# Minibinder mutations against a cyclophilin-like domain

The target is a cyclophilin-like domain-containing protein from Pseudomonadota.

Target sequence: MKIRLVAGAQTATATLYDNATARDFAALLPLTLTLTDYDRIERVADLPRKLSTQGAPEGMAPVAGELTHYAPWGNLAIFIEPRSYSRSLLPLGKVDEGLSVLSQPGPYQVRIERAEP

Starting binder sequence: GPVYTPEEEEFLRLVREEARRRFSEETVERILRFVEYMLFEKGWSLADARDEFFNHPGRFLFGLRRWLKAQ

A model of the two together, with the target as the first chain:
């Protein structure tokens, strides 16, 4: 599933993975969130609820552009750079284009929506 | 006072020991209150809290600072 992340006049696109956590994230869309810097290489925002962990791996080591859910905080975490393995970090998807838009310093507002054909 | 499981007691003891190596007693107490918030208010598993504190200390401290600002 393709999604758009709209920050003012700029747009990034991403593709959600085919997994239960990503489908549960998609069920929340559209969302308007304020992304903030977390440890300079992450952009994070709290979600209205925790997402399903059904069938999820124990954790992951994210790559640059990865969209993730950190289950203990119940957030969306977007990685600007790769990071070491983290327990309970769950894959949602990956940025296709416009990672530079998302890499701007926080805080900034983003609207996240399904990208209709 | 709070009632901890043996595993929670051991974890909190290890957090206190490690935090004392680097921080004042005032900061150590703030760290312990934040870890209790993670476990008992936010429902973190012990495994997740252990990973955050010991394996991702920069991430842990960033979370602590955010929490303190929200108090």
């Amino acid at each position: 599933m393709k999604i758009r992340l709209v920050a003012g006049a700029q747009t990034a696109t991403a593709t959600l993975y085919d997994n239960a956590t990503a489908r549960d994230f998609a069920a929340l869309l559209p969302l308007t969130l304020t992304l903030t810097d977390y440890d300079r290489i992450e952009r994070v925002a709290d979600l209205p609820r925790k997402l399903s962990t059904q069938g999820a791996p124990e954790g992951m080591a994210p790559v640059a552009g990865e969209l993730t859910h950190y289950a203990p905080w119940g957030n969306l975490a977007i990685f600007i750079e790769p990071r070491s393995y983290s327990r309970s970090l769950l894959p949602l998807g990956k940025v296709d284009e416009g990672l530079s838009v998302l890499s701007q310093p926080g805080p900034y507002q983003v609207r996240i929506e399904r990208a209709e054909p | 006072g709070p009632v901890y499981t043996p595993e929670e007691e051991e974890f909190l003891r290890l957090v206190r020991e490690e935090a004392r190596r680097r921080f004042s007693e005032e900061t150590v107490e703030r760290i312990l209150r934040f870890v209790e918030y993670m476990l008992f208010e936010k429902g973190w598993s012990l495994a997740d809290a252990r990973d955050e504190f010991f394996n991702h200390p920069g991430r842990f401290l960033f979370g602590l600072r955010r929490w303190l600002k929200a108090q």

All structures and binding effects described here are computed predictions, not measurements.

## M38V and W44F

In the starting binder, Met38 of helix 2 rests against target Trp73. Trp44, in the following loop, contacts target Tyr70, Pro72 and Trp73 and hydrogen-bonds to the Pro72 backbone. The double mutant is predicted to bind more weakly than the incumbent, the best design so far, which here is the starting binder.

It has no reliable pose. Valine has less reach than methionine and phenylalanine lacks the indole NH, but either mutation could be responsible.

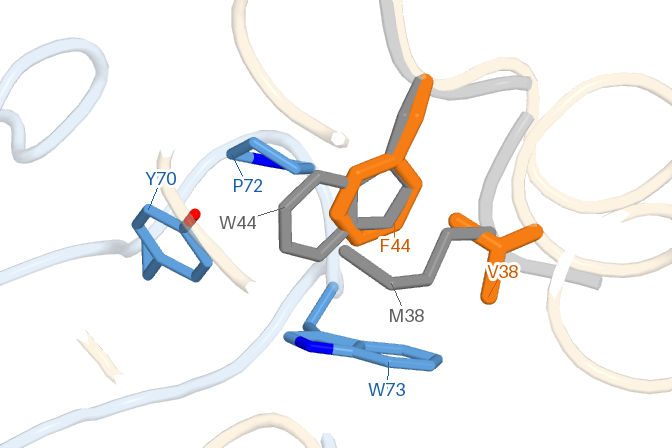
W44F and M38V near target Tyr70, Pro72 and Trp73, with old side chains in gray, new ones in orange and target residues in blue. These views use one predicted model apiece and draw its polar contacts as dashes; some don't hold up in repeat predictions, and the text doesn't count them.

## K42I

Binder Lys42, at the end of helix 2, lies against target Trp73. Modelling places K42I below the incumbent.

The mutant's position on the target is uncertain. Isoleucine branches close to the backbone and may fit this helix end less easily than a flexible lysine.

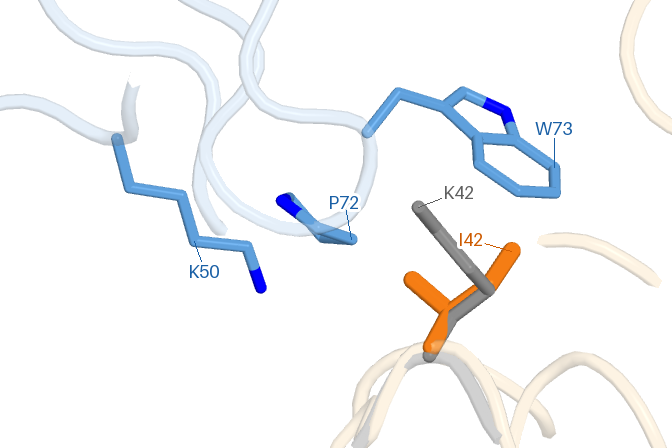
K42I laid onto the earlier design's pose, with target Lys50, Pro72 and Trp73.

## F62Y

Binder Phe62, in helix 4, contacts target Tyr38. Next to the incumbent, F62Y is predicted to bind better, and it becomes the new incumbent.

Tyr62 keeps the ring contact and hydrogen-bonds to the backbone of target Asp37, while binder His56 gains a hydrogen bond to the target Tyr85 backbone. The hydroxyl probably helps by adding a polar anchor without sacrificing aromatic packing.

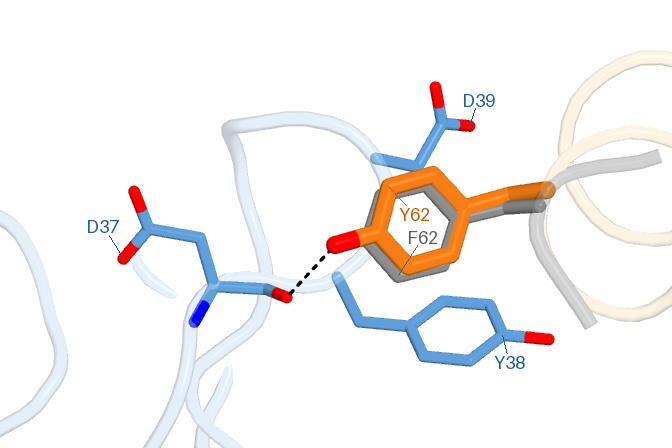
F62Y beside target Asp37, Tyr38 and Asp39.

## Y37F and A47Q

Binder Tyr37, in helix 2, touches target Trp73, and Ala47, in helix 3, touches target Arg87. Think of this pair as a large downgrade to predicted binding.

No dependable pose emerges. The lost hydroxyl may matter, or glutamine may crowd a spot that accommodates alanine; the mutant cannot separate these possibilities.

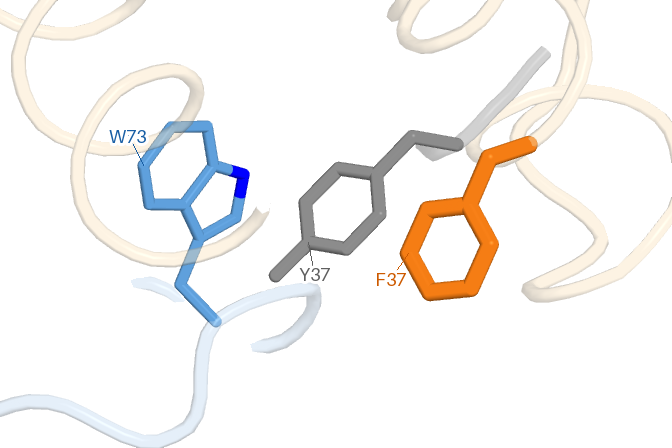
Y37F beside target Trp73.

## D48A and R59K

Binder Asp48, in helix 3, forms a salt bridge with target Arg87, hydrogen-bonds to Ser88 and touches Pro72. Binder Arg59, in helix 4, hydrogen-bonds to target Tyr70 and Ser86 and lies against Tyr38, which its backbone also bonds to. Predicted affinity after both mutations stands far below the incumbent's.

The binding mode is unresolved. Alanine cannot make the salt bridge, and lysine keeps the charge but offers fewer hydrogen-bonding directions than arginine. Both changes plausibly contribute.

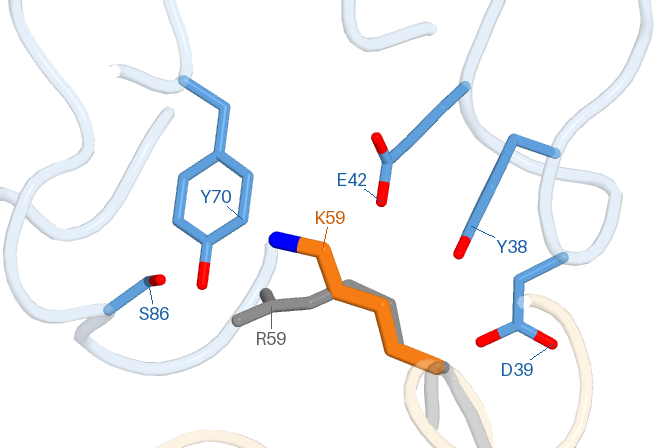
R59K laid onto the earlier design's pose, with target Tyr38, Asp39, Glu42, Tyr70 and Ser86.

## F34M

Binder Phe34, in helix 2, sits against target Trp73. The F34M mutant is expected to bind much more weakly than the incumbent.

It finds no convincing pose. Methionine is also hydrophobic, so the loss suggests that the flat, rigid ring matters, whether for meeting the indole or for supporting the binder's fold.

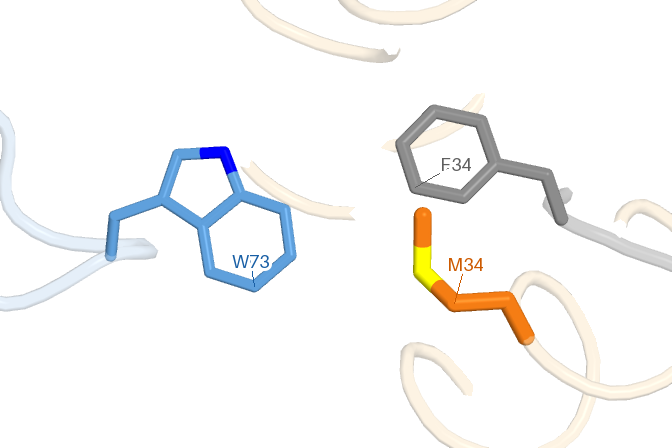
F34M beside target Trp73.

## K42I and R66G

Binder Lys42 touches target Trp73, and Arg66, in helix 4, now lies against target Tyr38. The calculations put this mutant far below the incumbent.

Its placement is uncertain. The drop exceeds that of K42I alone on the starting binder, hinting at an added cost from glycine, which removes a contacting side chain and tends to destabilize helices.

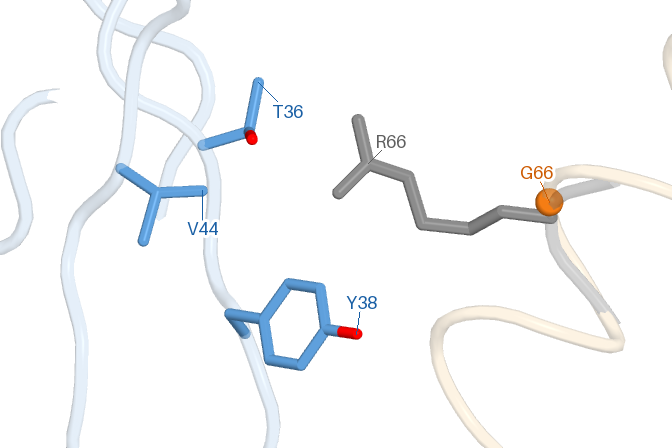
R66G laid onto the earlier design's pose, with target Thr36, Tyr38 and Val44.

## F34Y and K42Y

Binder Phe34 and Lys42, both in contact with target Trp73, become tyrosines. Compared with the incumbent, the mutant is modelled as binding far worse.

There is no trustworthy pose to inspect. A hydroxyl at 34 might be buried without a partner, or a ring at 42 might be too bulky. Simply adding aromatic surface around Trp73 appears insufficient.

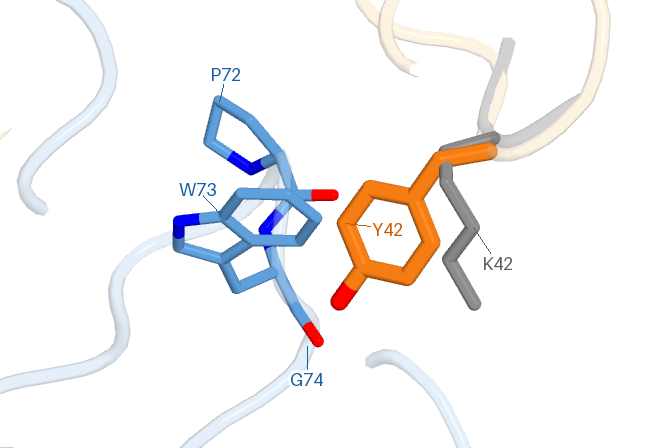
K42Y laid onto the earlier design's pose, with target Pro72, Trp73 and Gly74.

## R59L

Binder Arg59 links helix 4 to target Tyr38, Tyr70 and Ser86. R59L counts as a downgrade to predicted binding.

The binder shifts: Leu59 touches target Tyr70, and its backbone hydrogen-bonds to Glu42 and Trp73. Binder Glu52 gains contacts with target Tyr70 and Trp73, and binder Pro57 meets target Asp39. However, binder Tyr37 and Met38 leave Trp73, and Trp44 leaves Tyr70. Arginine's polar tip likely helps hold the original orientation.

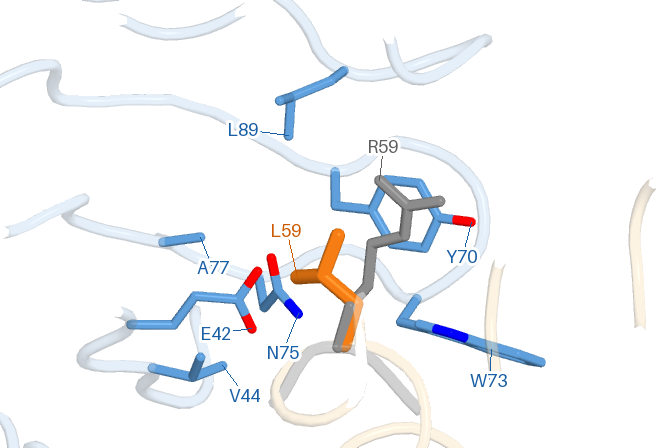
R59L with the old binder laid onto the new pose, among target Glu42, Val44, Tyr70, Trp73, Asn75, Ala77 and Leu89.

## E9R and D51H

Binder Glu9, in helix 1, has no persistent target contact. Asp51, in helix 3, touches target Arg87 and hydrogen-bonds to its backbone. Computed affinity after these mutations stands above the incumbent's, and both are carried forward.

Arg9 also stays off the interface. His51 hydrogen-bonds to the backbones of target Tyr85 and Arg87 and lies along Ser86 and Arg87, while binder His56 reaches target Arg83. Fuller coverage of this loop is the likelier explanation, although neither mutation is tested alone.

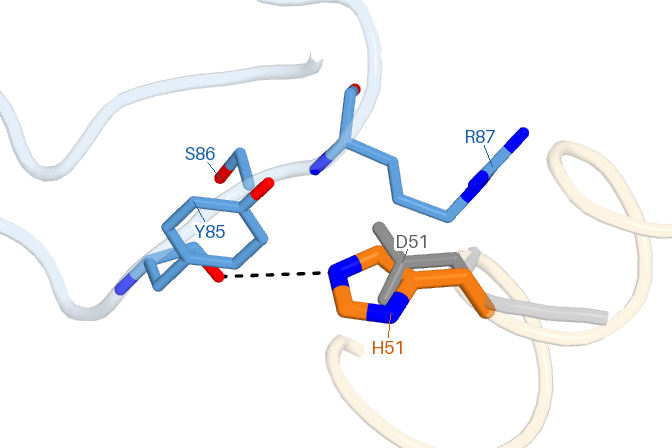
D51H beside target Tyr85, Ser86 and Arg87.

## Y62R

Binder Tyr62 now covers target Asp37, Tyr38 and Asp39 and hydrogen-bonds to the Asp37 backbone. The Y62R mutant is predicted to bind much more weakly than the incumbent.

Its pose is poorly defined. Nearby aspartates might seem to invite arginine, but charge apparently cannot replace the ring's fit against Tyr38.

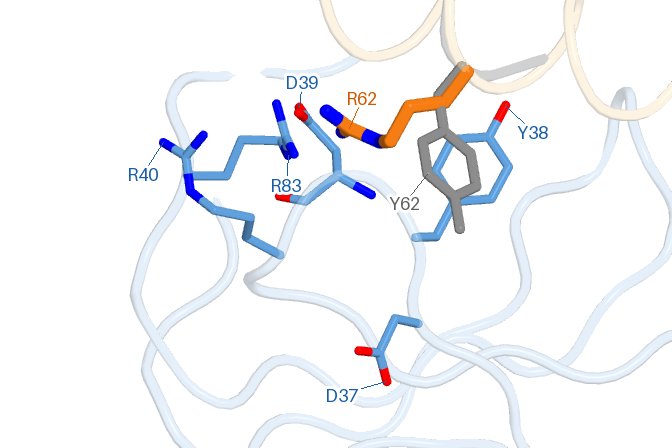
Y62R laid onto the earlier design's pose, with target Asp37, Tyr38, Asp39, Arg40 and Arg83.

## H51Y and Y62F

Binder His51 engages the target loop from Tyr85 to Arg87, and Tyr62 engages the stretch from Asp37 to Asp39. Modelling places this double mutant far below the incumbent.

No clear binding mode results. Y62F undoes an earlier gain, while tyrosine at 51 may be too long to reproduce histidine's backbone hydrogen bonds. Their separate costs are unknown.

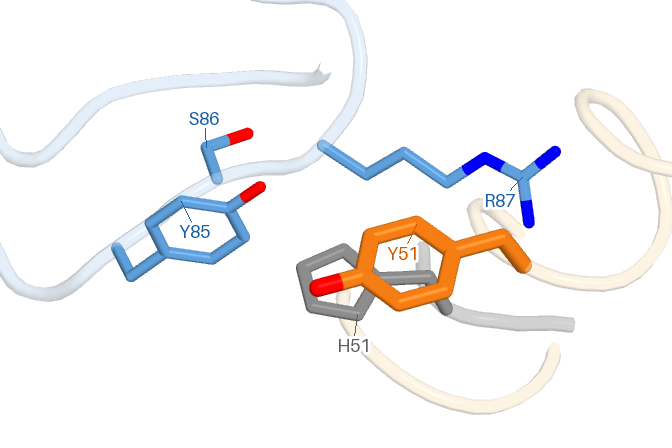
H51Y beside target Tyr85, Ser86 and Arg87.

## W44I

Binder Trp44 spans target Tyr70, Pro72 and Trp73 from its loop and hydrogen-bonds to the Pro72 backbone. Next to the incumbent, W44I is predicted to bind better, and it takes over.

Ile44 keeps Pro72 and Trp73 but gives up Tyr70 and the hydrogen bond. Binder Glu52 gains a hydrogen bond to target Trp73, and binder His56 meets target Ser86. Binder Arg59 trades its hydrogen bond to target Tyr70 for a salt bridge with target Glu42, and binder Arg66 leaves target Tyr38. The smaller side chain may let the helices settle into better polar pairings.

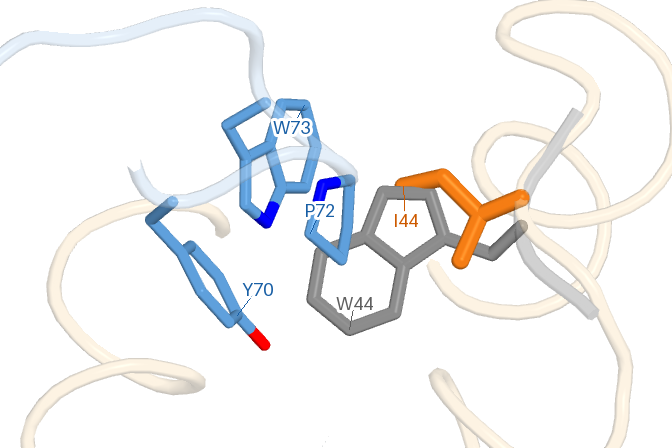
W44I beside target Tyr70, Pro72 and Trp73.

## K42A

Binder Lys42 still rests against target Trp73. Think of K42A as neutral for predicted binding; the incumbent stays, with its lysine.

Ala42 only grazes target Lys50. The lysine's contact seems dispensable in this background, so the earlier K42I loss may reflect isoleucine's shape more than the missing lysine.

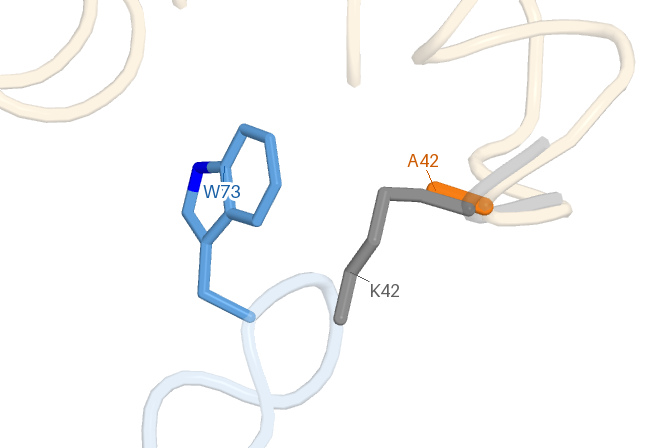
K42A near target Trp73.

## Y62R with Ile44 present

In the current incumbent, binder Tyr62 hydrogen-bonds to target Thr36 and contacts Tyr38 and Val44. Expected affinity after Y62R stands far below the incumbent's.

The pose is again unreliable. Arginine fares poorly in both settings, supporting the inference that this site favors a ring against Tyr38.

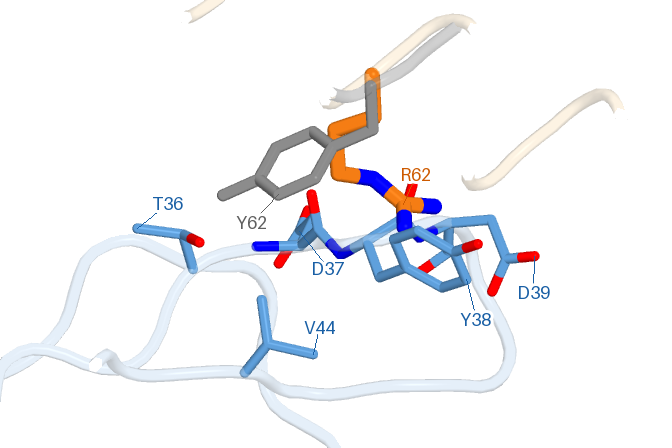
Y62R laid onto the earlier design's pose, with target Thr36, Asp37, Tyr38, Asp39 and Val44.

## M38I and Y62F

Binder Met38 touches target Trp73, while Tyr62 bonds to target Thr36 and lies against Tyr38 and Val44. This mutant is expected to bind much more weakly than the incumbent.

It has no well-defined placement. Phenylalanine cannot bond to Thr36, and branched isoleucine may suit helix 2 less well than methionine, but neither effect is isolated here.

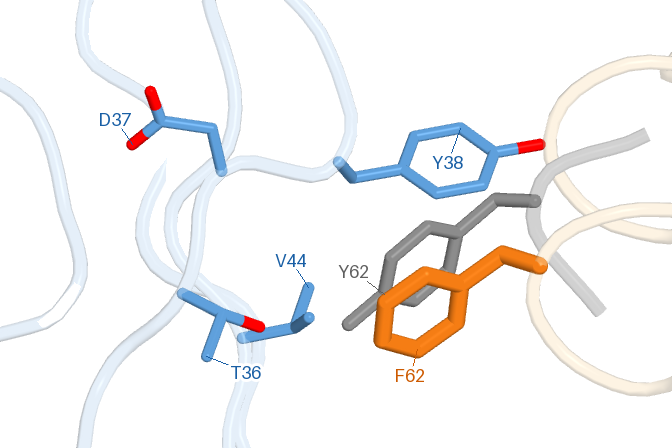
Y62F beside target Thr36, Asp37, Tyr38 and Val44.

## The final design and what the target favors

The best design carries E9R, W44I, D51H and F62Y. It is predicted to bind far better than the starting binder, with a confidently modelled interface.

Final binder sequence: GPVYTPEEREFLRLVREEARRRFSEETVERILRFVEYMLFEKGISLADARHEFFNHPGRFLYGLRRWLKAQ

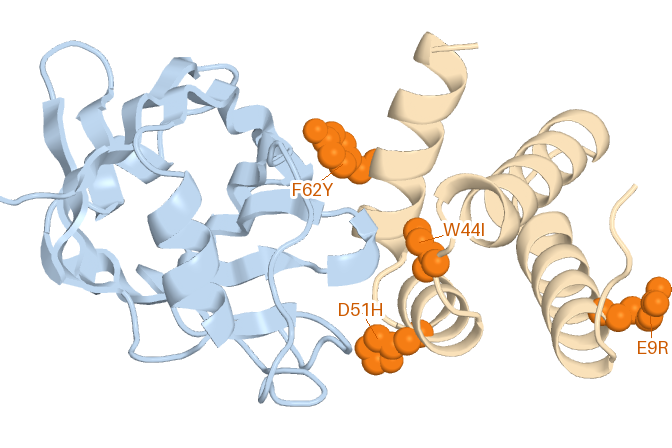
The final complex, with the target in pale blue, the binder in pale orange and side chains that differ from the start as orange spheres.

Around target Pro72 and Trp73, the predictions favor a fitted, largely hydrophobic surface from binder Phe34, Tyr37, Met38 and Ile44. Position 34 prefers phenylalanine to methionine, and 44 prefers isoleucine to tryptophan. Position 42 accepts lysine or alanine. The case for keeping Tyr37 and Met38 rests only on double mutants.

Along the target loop from Arg83 to Ser88, the favored design uses polar side chains. Binder Asp48 pairs with Arg87 and Ser88, while His51 and His56 hydrogen-bond to the loop's backbone. Nearby, binder Glu52 bonds to target Tyr70 and Trp73.

On the target's strands, the predictions favor tyrosine at binder position 62, with its ring against Tyr38 and Val44 and a hydrogen bond to Thr36. They also favor arginine at 59, which pairs with target Glu42 and bonds to Ser86 despite lying near the like-charged Arg83. Binder Arg66 adds a salt bridge to target Asp46.

The predictions argue most directly against methionine at 34, isoleucine at 42, leucine at 59, and arginine or phenylalanine at 62. Branched residues at 38, alanine at 48, tyrosine at 51 and glycine at 66 also deserve caution, though each appears only alongside another mutation.